Student: The target is a thioredoxin family protein from Bacillaceae: MTEWMYFYTPMCGTCKLAERFIDLAEHLPGAGQVMRRDINEYSELAQKWQITSVPCLIRIAENKPVDRIYAFHDVPHVYQFLKNSR

The starting nanobody, numbered sequentially, is: QVQLQESGGGLVQAGDSLRLSCAASGRTSSISAMGWFRQAPGKEREFVAASDYETRYADSVKGRFTISRNNAKNTVYLQMNSLKPEDTAVYYCVALDYTPTRDGGNRITGIYWGQGTQVTVSS

Predicted structure:
């Protein structure tokens, strides 16, 4: 089962822009749904997966991180990341 | 490494204004963002406003609150207008230290919280 998580902080302006791209991409056909995680509330998980930078969109398969992006270029870029299931 | 001192809280009536200040001291040259969170009794701490390269606000305060920053004094302000009883909370100043990375992210190297200042809005 493939899952997506988005790690962020509300203090970070680039995180708001990245979330906007995620919001839009989630409405496109075949896109996975993204769980939002404030990194300060999920610090143990962030440490386990070595997420020290935000924004971070991460793909998880079988409870393990398998890919991640930190740069959010545009909606198509995020959409392609959300389509990589299975 | 960074200390934050809030001031300006108090007891006011609905419709009044208050201005909060937060001065940073210590290793302040690395501070990337400053902002405010608040916590009402029995509720979780919530985001209010932040300033880094732009300003951001929680929906509940947009149009009423204005964040501003004097970088020369390492001070952030929160102008709170048209206060409502629902705005009653302890207001915490927050400073965030982060560094852009080559891959597009921002590495968080420090998060600093003030002690909080009480704002009480009576009806």

Every structure and outcome here is a computed prediction, not a laboratory measurement.

The binder's Arg56 hydrogen-bonds to the backbone of target Pro10 and Met11 and rests against Gly13 and Lys16, while its Arg107 grazes target Thr52 and Ser53. How would you describe the impact of aspartate in place of Arg56 with glutamine in place of Arg107?

Tutor: Negative, the prediction suggests. No reliable pose emerges, possibly because aspartate cannot donate those hydrogen bonds, though either mutation could be responsible.

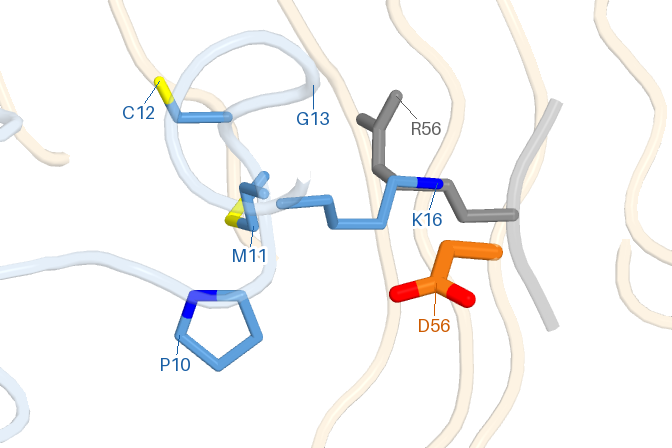
Aspartate in place of Arg56 near target Pro10, Met11 and Lys16, with the old side chain gray, the new orange and target residues blue. Each close-up shows one of several predicted models, with close polar atoms joined by dashes; some don't hold up in repeat predictions, and the text doesn't count them.

Student: Binder Ile108 touches target Val54 and pairs backbones with Thr52. Is tyrosine in its place likely to gain or lose affinity?

Tutor: It is predicted to lose affinity. The pose becomes uncertain, perhaps because the ring is too bulky, so the starting design stays.

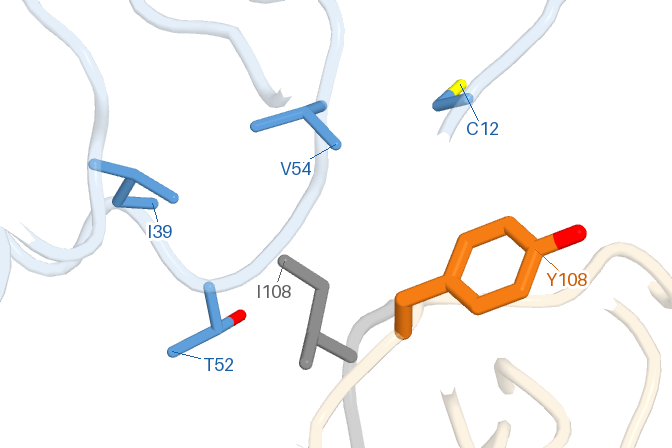
Tyrosine in place of Ile108, overlaid on the earlier pose near target Thr52 and Val54.

Student: Binder Ile111 brushes target Asn40. Is arginine there, with methionine in place of the hydrogen-bonding Arg56, an improvement or a regression?

Tutor: A predicted improvement, and both carry forward. Met56 lies along target Met11, Cys12, Gly13 and Lys16, and Arg111 hydrogen-bonds to target Asn40, although binder Ile108 loses its backbone pairing. Either the flexible nonpolar chain or the new polar bond may explain the gain.

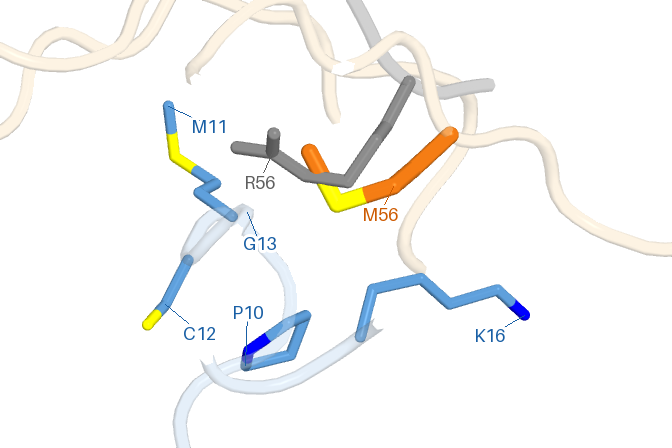
Methionine in place of Arg56, beside target Met11, Cys12, Gly13 and Lys16.

Student: Binder Leu96 touches target Met11, and binder Asn106 hydrogen-bonds to target Thr14 and Val54. Does glutamine in place of Leu96 with isoleucine in place of Asn106 help or hurt?

Tutor: It helps in the model, and both are kept. Gln96 still touches target Met11 and now bonds to its backbone. Ile106 nestles against target Cys12 and Val54, retaining the backbone pairing with Val54. That patch plausibly prefers a nonpolar partner, but neither mutation is tested alone.

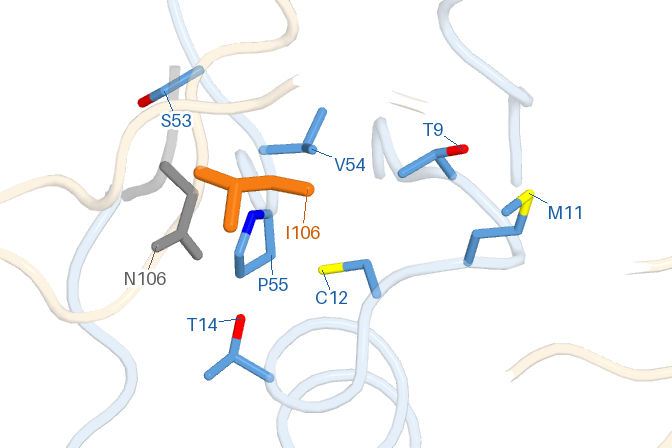
Isoleucine in place of Asn106, near target Cys12, Thr14 and Val54.

Student: What is the impact of tyrosine in place of binder Arg107, which skims target Thr52 and Ser53?

Tutor: Negative, by prediction. The ring sits more fully against both residues, so the contacts don't explain the decline.

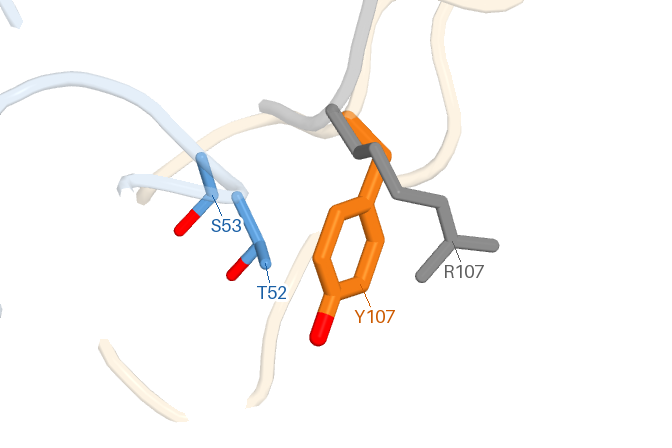
Tyrosine in place of Arg107, beside target Thr52 and Ser53.

Student: Ile31, in the binder's CDR1 loop, has no lasting target contact. Should leucine in its place gain or lose affinity?

Tutor: It is expected to gain, and it is kept. Leu31 makes no stable contact either, but binder Gln96 adds a hydrogen bond to target Thr9, suggesting an indirect effect.

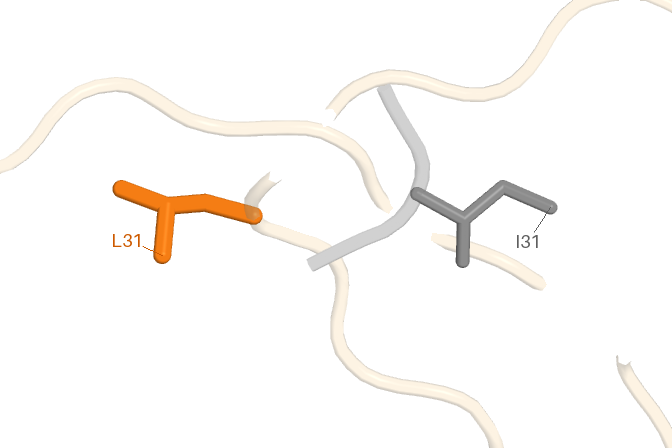
Leucine in place of Ile31, with the old binder overlaid on the new pose.

Student: Asp97, in the binder's CDR3, also lacks a steady partner. Is isoleucine in its place an improvement or a regression?

Tutor: A predicted regression. Ile97 stays off the target, while binder Phe47 loses target Met11 and binder Gln96 loses its bond to target Thr9. The mutation may unsettle its neighbors.

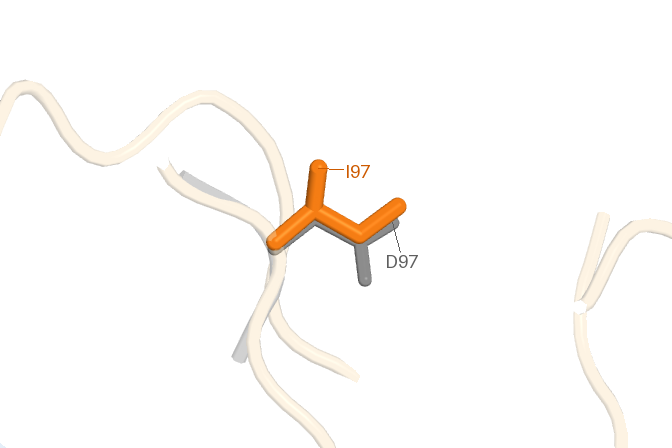
Isoleucine in place of Asp97, with no target residue nearby.

Student: Tyr53, in the binder's CDR2, starts out against target Gly13 and Thr14 but no longer holds them. Does glycine in its place help or hurt?

Tutor: It is predicted to help, and joins the best design so far. Binder Asp52 now touches target Cys12 and bonds to the Gly13 backbone, and binder Glu54 also reaches that glycine, though some contact with target Met11 goes. Glycine's flexibility may let the loop settle closer.

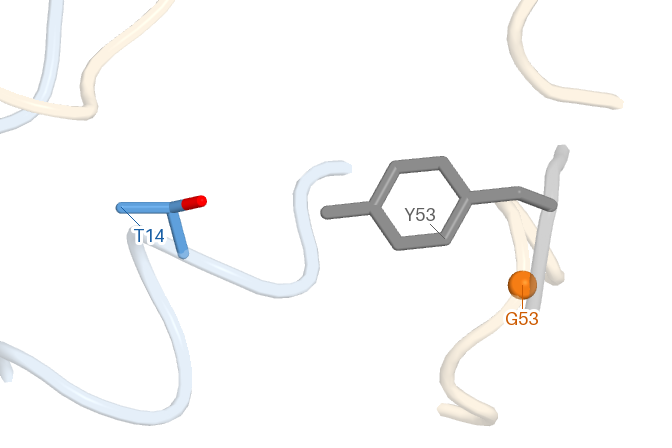
Glycine in place of Tyr53, near target Thr14.

Student: Binder Gly105 lightly touches target Thr14, Val54 and Pro55. How would you describe the impact of asparagine there, with glutamate in place of that Asp52?

Tutor: Negative, as modelled. Glu52 keeps aspartate's contacts, and Asn105 hydrogen-bonds to target Ser53, Pro55 and Tyr70. However, binder Glu54 and Met56 leave target Gly13, and binder Asp103 leaves target Tyr70. Those losses may outweigh the added bonds.

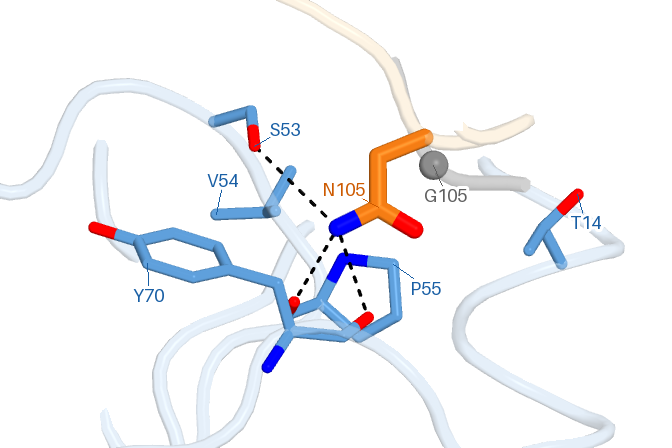
Asparagine in place of Gly105, near target Ser53, Val54, Pro55 and Tyr70.

Student: Binder Thr55 and Gly104 bond through their backbones to target Lys16 and Thr14, respectively. Would leucine in place of Thr55 with threonine in place of Gly104 gain or lose affinity?

Tutor: A loss is predicted. Both hydrogen bonds fade to glancing contacts. Threonine may resist a backbone shape that glycine allows, though this variant cannot separate the mutations.

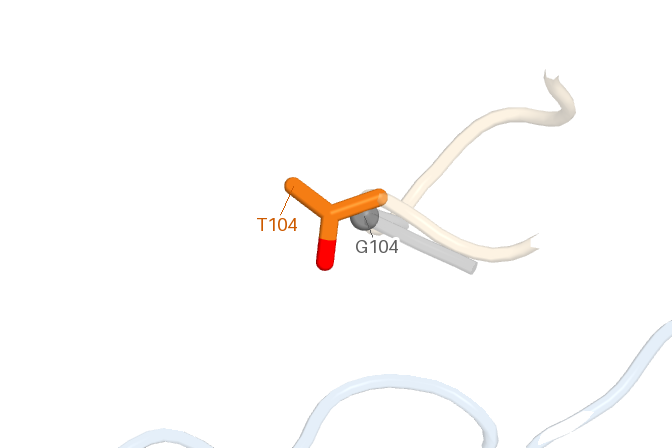
Threonine in place of Gly104, with no target residue close enough to draw.

Student: Is tyrosine in place of binder Ile106, which sits against target Cys12 and Val54, an improvement or a regression?

Tutor: A regression in the model. The backbone pairing survives, but the ring lies against target Thr14 instead, and binder Gly104 loses its bond there. Tyrosine seems too large for isoleucine's niche.

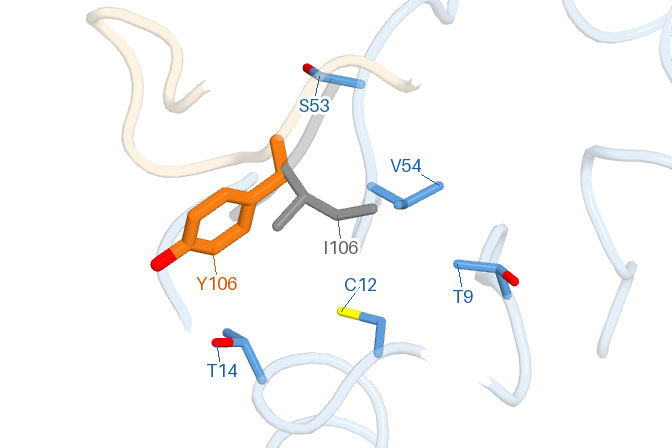
Tyrosine in place of Ile106, near target Cys12, Thr14 and Val54.

Student: Binder Asp97 still has no regular contact. With Gly53 now present, does isoleucine in place of Asp97 help or hurt?

Tutor: Neither, by prediction. Contacts are unchanged and aspartate stays. The earlier penalty apparently depends on the surrounding design.

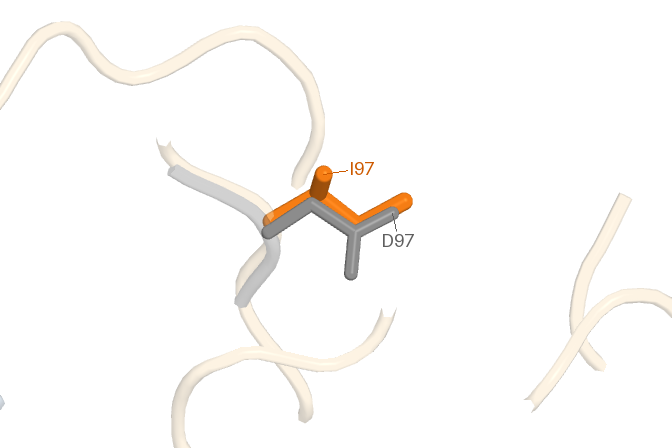
Isoleucine in place of Asp97, with no target residue in view.

Student: What impact does threonine have in place of binder Val94, which touches target Met11?

Tutor: Negligible, the model suggests, so valine stays. Threonine keeps the contact, probably because its shape is similar, although binder Phe37 loses touch with that methionine.

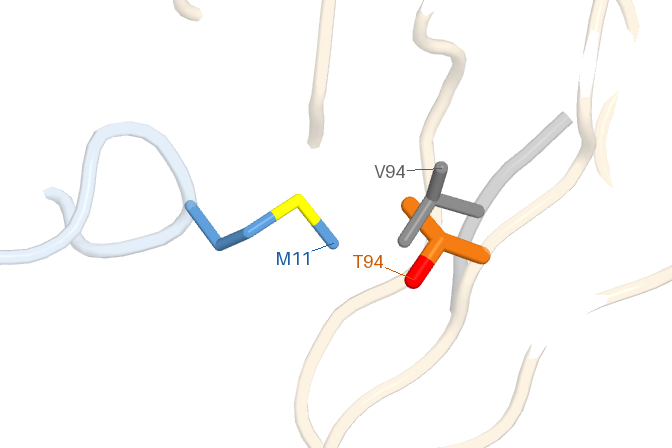
Threonine in place of Val94, beside target Met11.

Student: Binder Met56 covers target Met11 through Gly13 and Lys16, and binder Arg111 bonds to target Asn40. Would restoring arginine in place of Met56 and isoleucine in place of Arg111 gain or lose affinity?

Tutor: It is expected to lose. Arg56 regains its bonds to the target backbone, but Ile111 only grazes target Ile39 and Asn40, and binder Thr55 and Gly104 lose their backbone bonds. This supports the earlier pair without singling out either member.

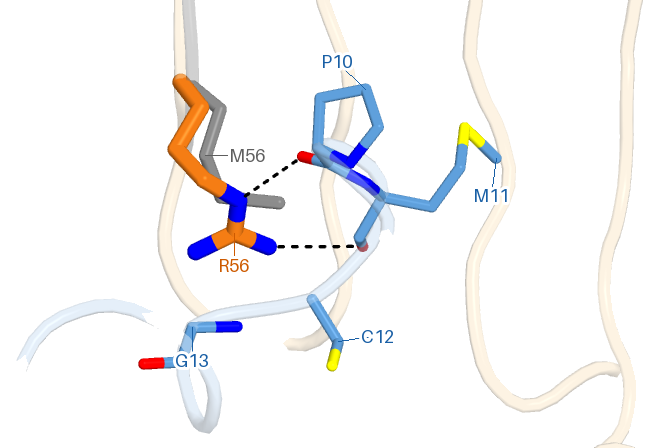
Arginine in place of Met56 near target Pro10 through Gly13, with the old binder overlaid on the new pose.

Student: Binder Asp103 rests on target Tyr70 and Ala71, and binder Thr55 bonds to target Lys16. Is leucine in place of each an improvement or a regression?

Tutor: Neither; it is predicted to perform on par and isn't kept. Leu103 retains only target Tyr70, while Leu55 preserves the backbone bond. That hints that threonine at 104 causes the earlier decline involving Leu55.

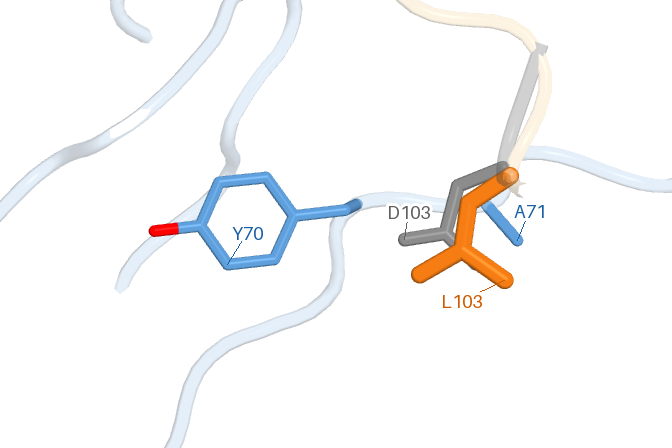
Leucine in place of Asp103, beside target Tyr70 and Ala71.

Student: Binder Gly35 just reaches target Met11. Does alanine in its place help or hurt?

Tutor: It hurts predicted binding greatly. Ala35 presses against that methionine, while binder Asp52 and Glu54 lose their hold on target Cys12 and Gly13. The added methyl probably takes space the methionine needs, shifting the interface.

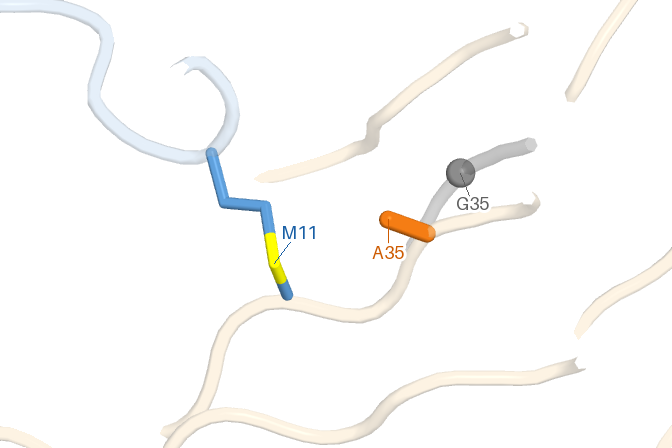
Alanine in place of Gly35, beside target Met11.

Student: How would you describe the impact of tyrosine in place of binder Ser32, a CDR1 residue without persistent target contact?

Tutor: Positive, by prediction, and it carries forward. Tyr32 has no consistent partner either, so the contacts leave this gain unexplained.

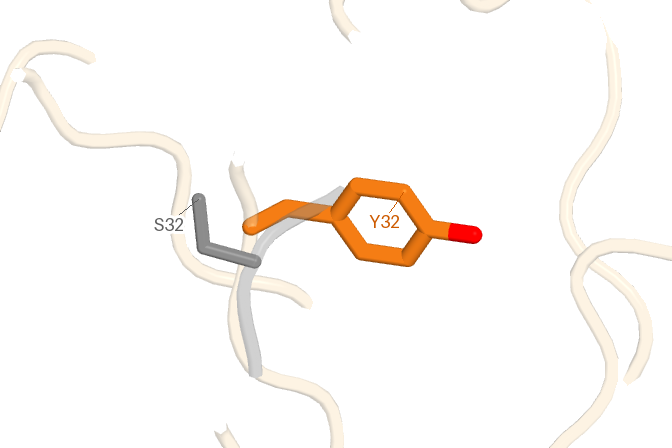
Tyrosine in place of Ser32, with no target residue nearby.

Student: Binder Thr101 brushes target Ser53, and binder Ile106 still meets target Cys12 and Val54. Would alanine in place of Thr101 with phenylalanine in place of Ile106 gain or lose affinity?

Tutor: The model expects a loss. Ala101 keeps the faint contact, but Phe106 shifts to target Thr14, and binder Gly104 loses its bond there. The resemblance to tyrosine points to the ring, without proving it.

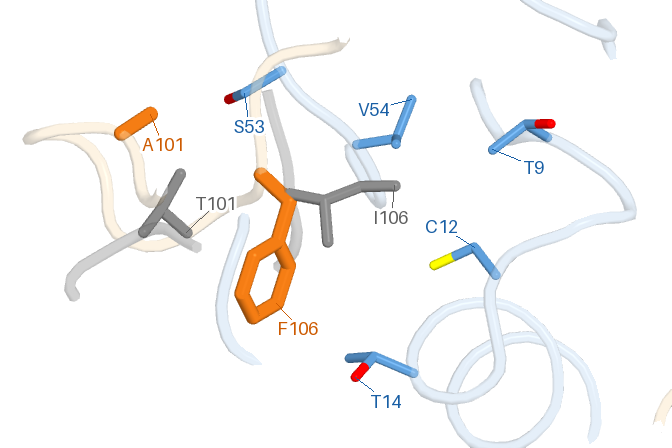
Phenylalanine in place of Ile106 and alanine in place of Thr101, near target Cys12, Thr14, Ser53 and Val54.

Student: Is valine in place of binder Gly104, whose backbone bonds to target Thr14, an improvement or a regression over the best design so far?

Tutor: A predicted regression. Val104 loses that bond and only skims target Ser53, Tyr70 and Ala71, while binder Asp103 leaves the latter two. Despite new contacts elsewhere, this loop seems to need glycine.

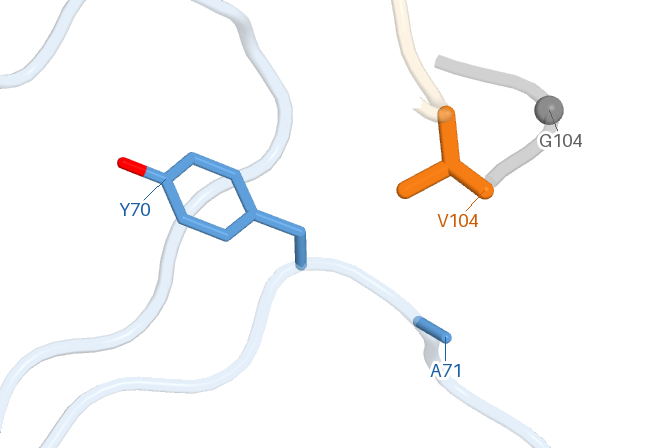
Valine in place of Gly104 near target Tyr70 and Ala71, with the old binder overlaid on the new pose.

Student: Which design comes out best overall?

Tutor: The one carrying Leu31, Tyr32, Gly53, Met56, Gln96, Ile106 and Arg111, predicted to be far better than the start, with a confidently modelled interface: QVQLQESGGGLVQAGDSLRLSCAASGRTSSLYAMGWFRQAPGKEREFVAASDGETMYADSVKGRFTISRNNAKNTVYLQMNSLKPEDTAVYYCVAQDYTPTRDGGIRITGRYWGQGTQVTVSS

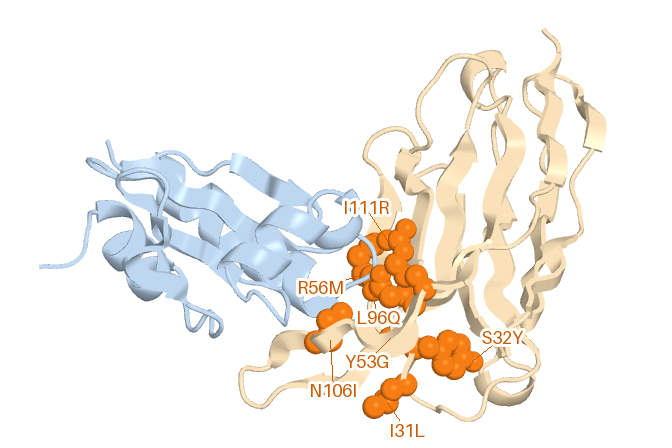
The final complex, with the target pale blue, the binder pale orange and mutated side chains as orange spheres.

Student: What does this target want from a binder?

Tutor: The predictions favor a largely nonpolar pocket for target Met11, lined by binder Ala33, Phe37, Ala50, Val94 and Gln96, with Gly35 leaving room. They favor an aliphatic side chain at 106 against target Cys12 and Val54. They also favor, as a pair, methionine at 56 along target Met11 through Gly13 and a long hydrogen-bond donor at 111 for target Asn40. Glycine suits binder positions 53 and 104.

On the binder, they argue against even alanine at 35, aromatic rings at 106 through 108 and branched residues at 104. Added contacts are no guarantee of better predicted binding, especially when those around target Gly13 and Thr14 are lost.